User: The target is the DUF3293 domain-containing protein from Idiomarina.

Target sequence: MDATLLEHYKNTDYWFVVNGQKMTLSVGSTNSDFNTLCHDLNCKTGAFITAYNPQSRQLTFDENRERNQQLEAELVGFKGIRYFYGAGQDRSLQWPAEESFMVFGAQQQTVIDLARRYQQNAFLWIEYRHAAVLIDV

Starting nanobody, numbered sequentially along its chain: QVQLQESGGGLVQPGGSLRLSCAASGFLFNIPVMRWYRQAPGEEREFVAFITIRSGATNYADSVKGRFTISRDNGKNTLYLQMNSLKPEDTAVYFCVARDGFGRESWGQGTQVTVSS

The two are predicted to dock like this:
């Protein structure tokens, strides 16, 4: 992965909303809200994924919306998966915000396969009591 | 807690149409998807269609594709199921279902649809 792109991902807030409250993940950090939600959801894994901007190439709003509609329909079809709406938002404002899904309880390989199908360079992965990490796709 | 109330069921001849409504009220945060299910006598509940609240993505069971349309009214928290070209095998109680991001389901009481000569 390009070092510039990696630094962009590290400088991004990955937020999602639960009960009207915004929760934010960052690469390299643990997250107590995530750990609490794992208990509530009886799961140990989280993945932050999007279909926006394949290969980090900016698409139009309508193109990105259609791609995320397709991804969301796939998520709804997975038995036992729970998800919340969110977005990745670059702190330096070098990249537009990307509407995204915070997915609980998926196996990592399932998320890798989804990310590849939607031509994503990476996704954020977090496990109970561990720091969030980027997974190269 | 989400509360759901279906309406619009009834008796219709084969080939006819009905429009079901589901009014949603209560705590509506964290409801990413709403669904219609149906249950014929002596059978298990069967998925019919879903719509996602934010993105508007839809999906249908193969048995109803092209005949049924799920939609919603953004301003009134109302889910619809337009059912066209009805067949006797569509006879069932139809349920509106909201499943939140925690996996908790709220079900309506159901509305009876009967397709018969």
């Amino acid at each position: 992965m390009d070092a510039t792109l990696l630094e962009h991902y590290k400088n991004t807030d990955y937020w999602f909303v639960v009960n009207g409250q915004k929760m934010t993940l960052s690469v390299g950090s643990t997250n107590s809200d995530f750990n609490t939600l794992c208990h509530d959801l009886n799961c140990k894994t989280g993945a932050f994924i999007t279909a926006y901007n394949p290969q980090s190439r900016q698409l139009t709003f309508d193109e990105n919306r259609e791609r995320n509609q397709q991804l969301e329909a796939e998520l709804v079809g997975f038995k036992g998966i729970r998800y919340f709406y969110g977005a990745g938002q670059d702190r330096s404002l070098q990249w537009p915000a990307e509407e995204s899904f915070m997915v609980f309880g998926a196996q990592q390989q399932t998320v890798i396969d989804l990310a590849r199908r939607y031509q994503q360079n990476a996704f954020l992965w977090i496990e109970y009591r561990h720091a969030a990490v980027l997974i190269d796709v | 807690q989400v509360q759901l109330q279906e309406s619009g069921g009834g008796l219709v001849q084969p080939g006819g149409s009905l429009r079901l409504s589901c009014a949603a009220s209560g705590f509506l945060f964290n409801i990413p998807v709403m669904r219609w299910y149906r249950q014929a006598p002596g059978e298990e509940r069967e998925f019919v269609a879903f719509i996602t609240i934010r993105s508007g993505a839809t999906n249908y069971a193969d048995s109803v594709k092209g005949r049924f349309t799920i939609s919603r009214d953004n301003g009134k928290n109302t889910l619809y199921l337009q059912m066209n070209s009805l067949k006797p095998e569509d006879t069932a109680v139809y349920f509106c279902v909201a499943r939140d991001g925690f996996g908790r389901e709220s079900w309506g009481q159901g509305t009876q649809v009967t397709v018969s000569s």

All structures and binding outcomes here come from prediction rather than measurement.

Is binding impaired by the binder replacement A57→L?

Model: Yes, it is predicted to be severely impaired. A57 in CDR2 rests against target Q69, and with leucine the binder has no reliable placement. The larger side chain may not fit beside that helix. The starting design remains the reference, the best so far, on which each candidate is built.

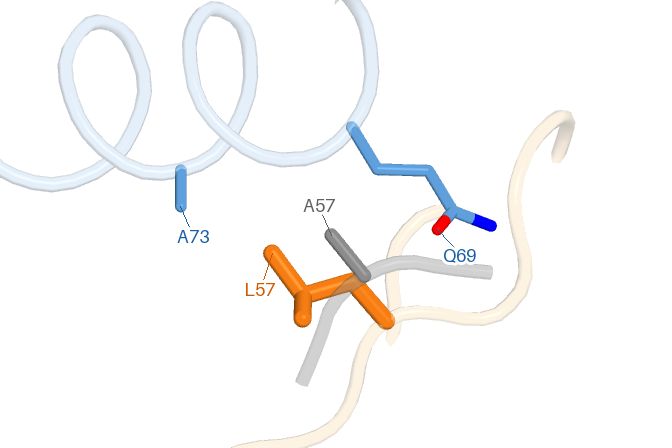
Binder A57→L beside target Q69 and A73, with the old side chain gray, the new one orange and target residues blue. Each close-up shows one of several predicted models, with close polar atoms joined by dashes; a bond that most other predictions lack is treated as absent in the text.

User: I'm worried R54→W with F102→P might wreck binding. Should I be?

Model: Yes, binding is predicted to worsen sharply, so neither is kept. In the reference, CDR2's R54 forms a salt bridge with target E99 and contacts Y85, while CDR3's F102 nestles among target V18, L37, L41 and F84. The candidate yields no convincing complex. Losing either the charge pair or the hydrophobic ring could be responsible.

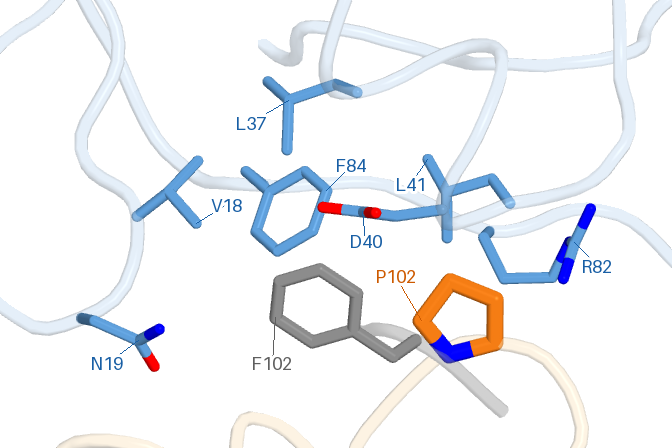
Binder F102→P, laid onto the earlier design's pose, near target V18, L37, L41 and F84.

User: Is complex formation favoured or disfavoured by F27→H?

Model: Neither; predicted formation is essentially unaffected. F27 in CDR1 leans on target N19, whereas histidine makes no lasting contact, suggesting that this interaction contributes little. The reference keeps F27.

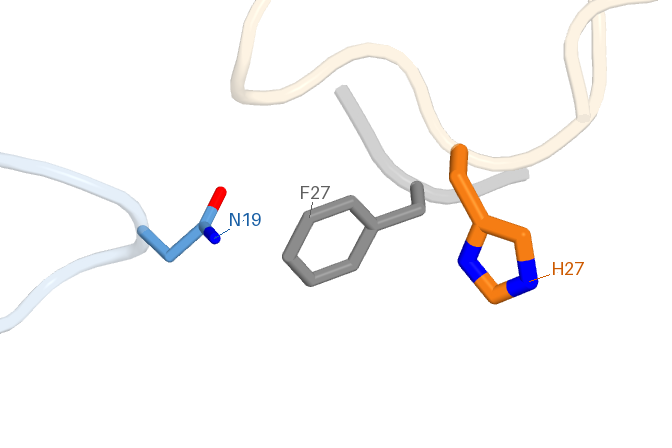
Binder F27→H beside target N19.

User: Would G101→Q strengthen how the binder grips the target?

Model: Yes, it strengthens predicted binding. G101 in CDR3 only grazes target L41, R82, Y83 and F84. Glutamine supplies a side chain that lies against F84, which may explain the gain. Binder F102 also reaches target N19, although binder N30 and R54 each lose a hydrogen bond. This candidate becomes the reference.

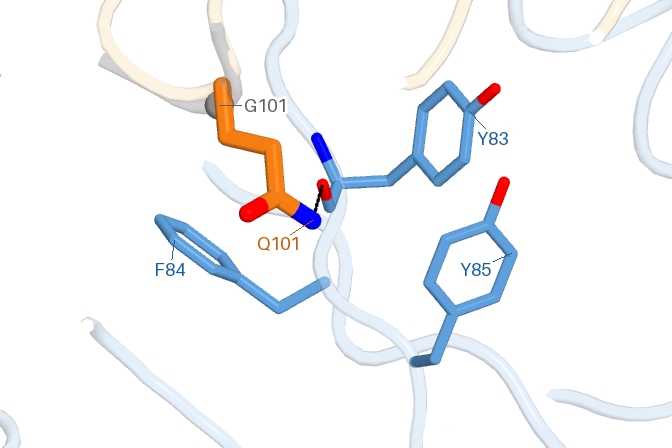
Binder G101→Q beside target Y83, F84 and Y85.

User: Is binding impaired by S55→A together with Q101→H?

Model: Yes, modelled binding is badly impaired, and the reference stands. S55 in CDR2 hydrogen-bonds to target E72 and, through its backbone, Q69, while binder Q101 touches target F84. The candidate finds no dependable binding position. Alanine removes a hydroxyl and histidine puts a rigid ring in place of a flexible amide, but their effects cannot be separated.

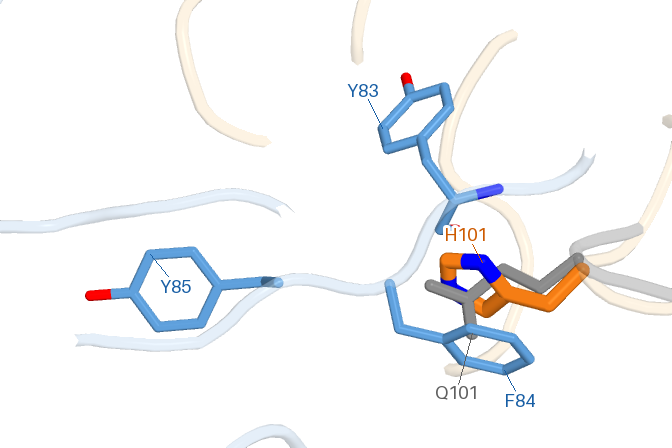
Binder Q101→H beside target Y83, F84 and Y85.

User: Should I worry that S55→Y might wreck binding?

Model: No, it is predicted to enhance it greatly. Serine reaches only target Q69 and E72. Tyrosine lies against target R65, N68, Q69 and E72 along the helix, touches Y85 and F101 in the strands, and hydrogen-bonds to N68 and E99. Its ring probably fills the space between helix and strands while its hydroxyl finds polar partners. Elsewhere, binder F27 and F29 gain contacts with the target's N19 loop, while binder F50 and F102 lose some of theirs. The new reference carries Y55 and Q101.

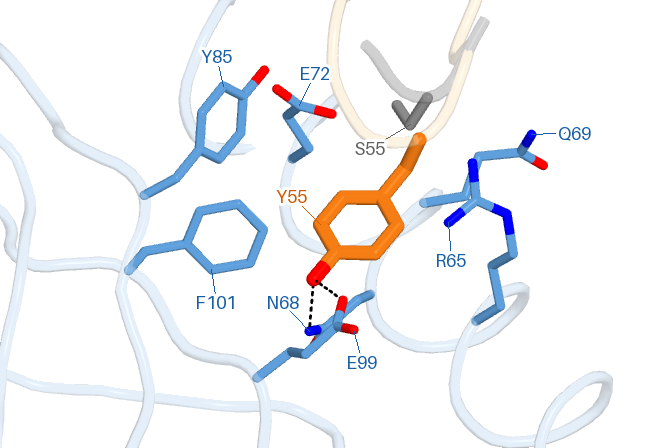
Binder S55→Y among target R65, N68, Q69, E72, Y85, E99 and F101.

User: Is complex formation favoured or disfavoured by Y55→W with G56→T?

Model: Strongly disfavoured, according to the prediction. Tryptophan covers the same patch and reaches target Y52, but lacks tyrosine's hydrogen bonds to target N68 and E99. Next door in CDR2, threonine hydrogen-bonds to target Q69, which glycine only brushes. Several CDR1 contacts disappear. Extra bulk may be a poor substitute for the hydroxyl, though losing glycine's flexibility could also matter. Neither replacement is kept.

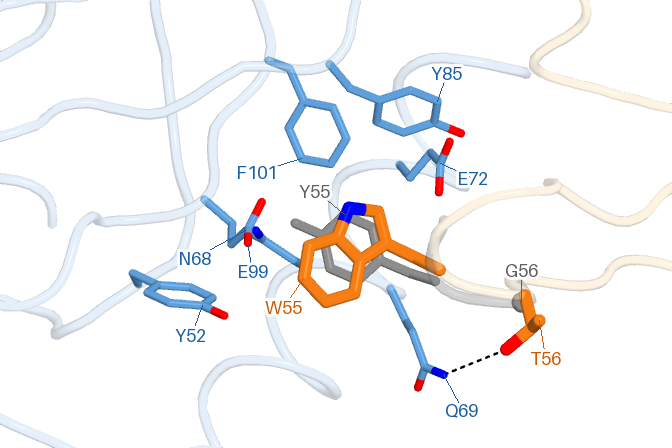
Binder Y55→W and G56→T near target Y52, N68, Q69, E72 and E99.

User: Would N30→D strengthen the grip?

Model: No, computed binding stays roughly where it is. In CDR1, aspartate keeps asparagine's hydrogen bond to the target N19 backbone and its contact with F84. It loses the bond to target N19's side chain but touches V18, apparently an even trade. The reference retains N30.

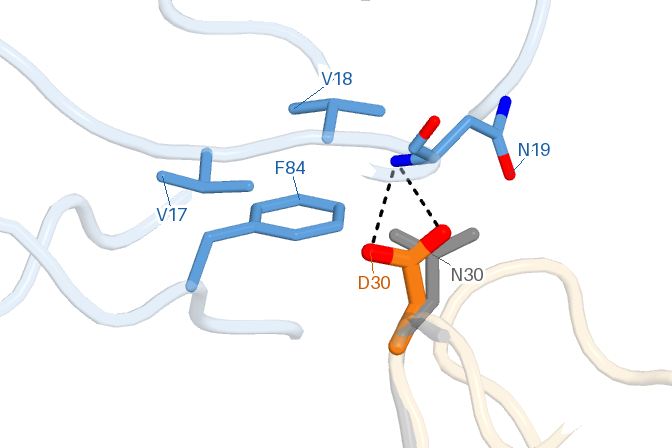
Binder N30→D near target V17, V18, N19 and F84.

User: Is binding impaired by R99→E?

Model: No, it is predicted to be preserved. R99 in CDR3 has no consistent target partner in the reference, and glutamate forms a salt bridge with target R82. The cost of shedding water around the charges, or the contacts lost at binder F27 and N30, may cancel that benefit. R99 stays.

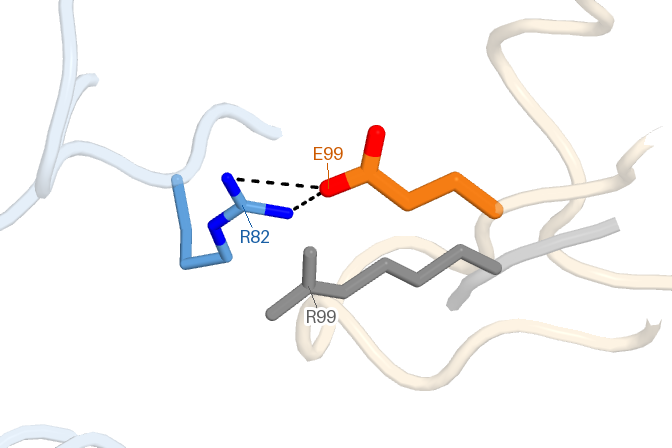
Binder R99→E beside target R82.

User: I'm worried F29→Y might wreck binding. Should I be?

Model: No, it seems to leave predicted binding alone. Either ring at this CDR1 position rests on target loop residues N19 and G20, and the added hydroxyl finds no new partner. The reference is unchanged.

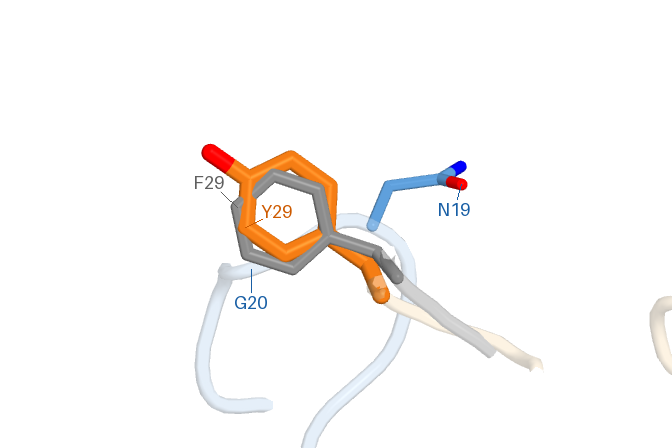
Binder F29→Y beside target N19 and G20.

User: Is complex formation favoured or disfavoured by F50→S?

Model: Neither; the prediction is about the same. F50 in CDR2 touches target V76, and serine gives up that contact. The ring seems dispensable, perhaps because binder V33 also covers V76. The reference still carries F50.

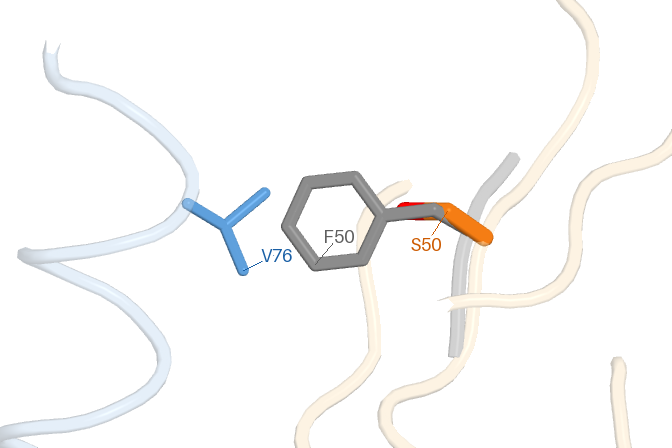
Binder F50→S beside target V76.

User: Would Y55→H strengthen the binder's hold?

Model: No, it greatly weakens the predicted grip. Histidine still touches target Q69 and F101 and hydrogen-bonds to E72, but loses much of tyrosine's packing and its bonds to target N68 and E99. Some CDR1 contacts go too. The smaller ring is probably too short to span this site, so Y55 stays.

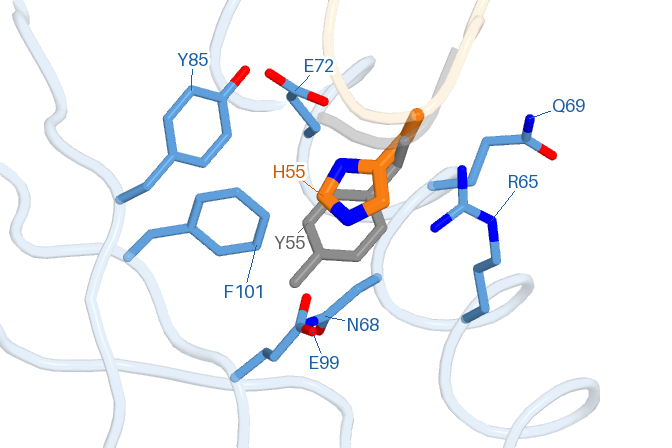
Binder Y55→H among target N68, Q69, E72, E99 and F101.

User: Is binding impaired by P32→I together with Q101→G?

Model: Not at all; it is predicted to be enhanced. In CDR1, isoleucine keeps proline's contacts with target Y83 and Y85, including the backbone hydrogen bond to Y85. In the current reference, binder Q101 lies against target R82 and F84 and hydrogen-bonds with R82 and Y83. The restored glycine makes just a backbone-to-backbone bond with Y83. Binder T52 gains contact with target V76, while binder F102 loses target D40.

These contacts don't clearly explain the gain. Glutamine's earlier advantage over glycine may depend on its surroundings, and neither replacement can take sole credit. Both enter the reference.

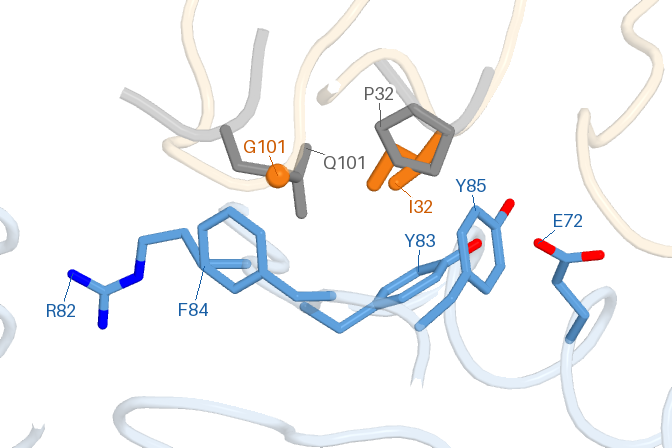
Binder P32→I and Q101→G near target R82, Y83, F84 and Y85.

User: Should I be worried about Y55→G?

Model: Yes, binding is predicted to worsen. Glycine retains only the backbone hydrogen bond to target Q69, giving up the ring's packing and the bonds to target N68 and E99. Binder neighbours T52, R54 and A57 also lose contacts, suggesting that tyrosine helps seat all of CDR2. The reference keeps Y55.

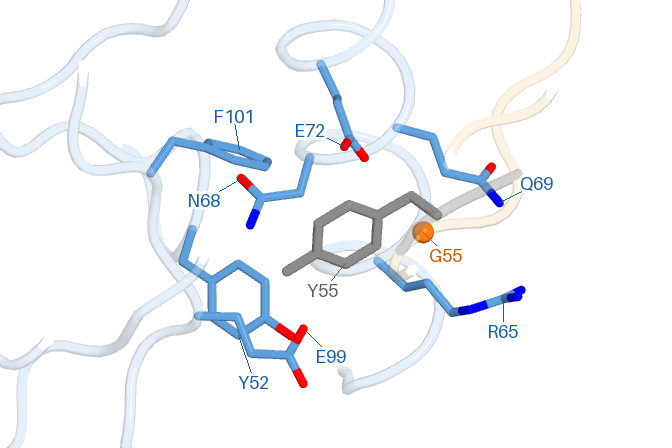
Binder Y55→G among target R65, N68, Q69, E72, E99 and F101.

User: Is complex formation favoured or disfavoured by I53→M?

Model: Neither; modelled formation is about the same. Both side chains at this CDR2 position merely skim target E72 and Y85, so there seems little to gain or lose. I53 stays.

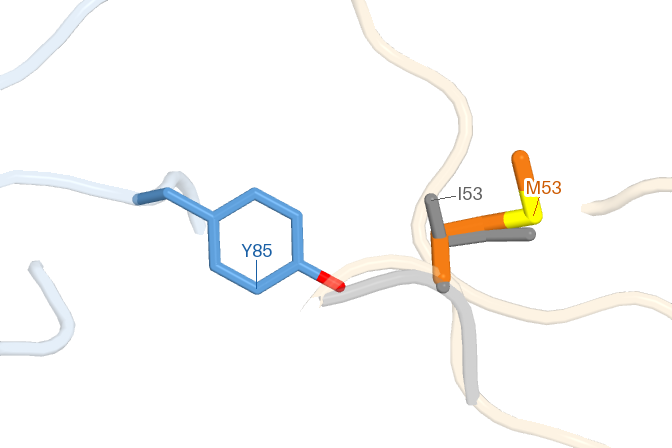
Binder I53→M beside target Y85.

User: Would I53→W with F102→W strengthen the grip?

Model: No, expected binding stays roughly level. W53 settles against target Y85, which isoleucine hardly reaches. W102 keeps phenylalanine's contacts with target V18, L37, L41 and F84 and adds D40, while binder R99 picks up target I81. The larger rings appear to fit, but together bring no clear benefit, so the reference stands.

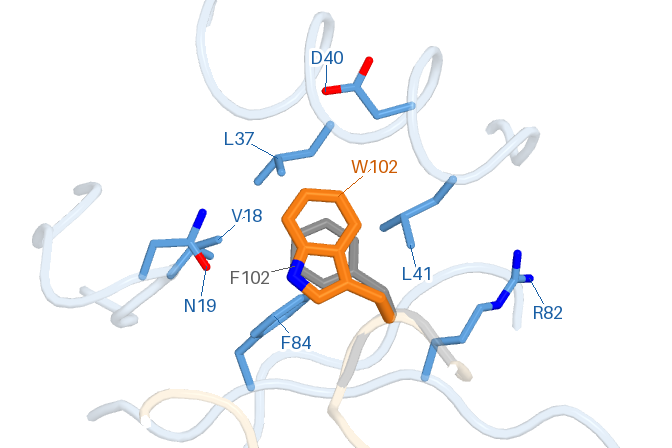
Binder F102→W among target V18, L37, D40, L41 and F84.

User: Which design is best overall, and what does this target want from a binder?

Model: The best design is: QVQLQESGGGLVQPGGSLRLSCAASGFLFNIIVMRWYRQAPGEEREFVAFITIRYGATNYADSVKGRFTISRDNGKNTLYLQMNSLKPEDTAVYFCVARDGFGRESWGQGTQVTVSS

It differs from the start by P32→I and S55→Y, with position 101 back at glycine. Its predicted binding is far better, and its interface is modelled with confidence.

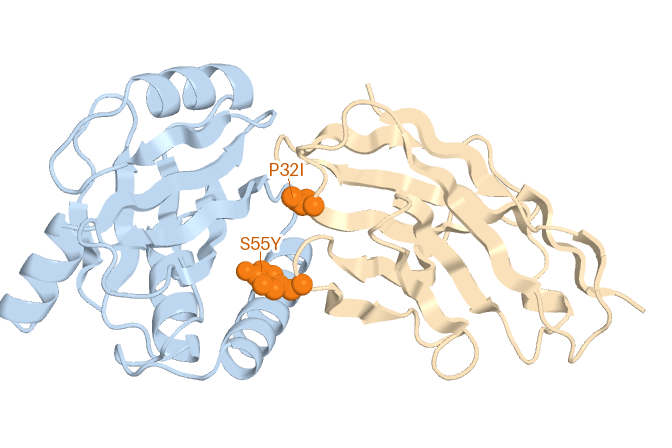
The final complex, with the target pale blue, the binder pale orange and the changed binder side chains, I32 and Y55, as orange spheres.

Above all, the predictions favour tyrosine at binder position 55, its ring against the target helix from R65 to E72 and its hydroxyl within reach of target N68 and E99. Around it, the favoured design has R54 paired with target E99, T52 hydrogen-bonded to target E72 and a small A57 beside target Q69.

Along the target strand from Y83 to Y85, they favour hydrophobic I32 combined with G101, both making backbone hydrogen bonds. Binder F102 covers the target's hydrophobic patch of V18, L37, L41 and F84. An aromatic ring seems suitable there, though that evidence, like the evidence for R54, comes only from paired replacements. Binder positions 27, 29, 30, 50, 53 and 99 tolerate the replacements tried.

The predictions argue against leucine at 57 and against serine, histidine or glycine at 55. They also disfavour the pairs R54→W with F102→P, S55→A with Q101→H, and Y55→W with G56→T. A bigger ring or an extra salt bridge does not by itself ensure better predicted binding; the largest gain comes where packing and hydrogen bonding improve together.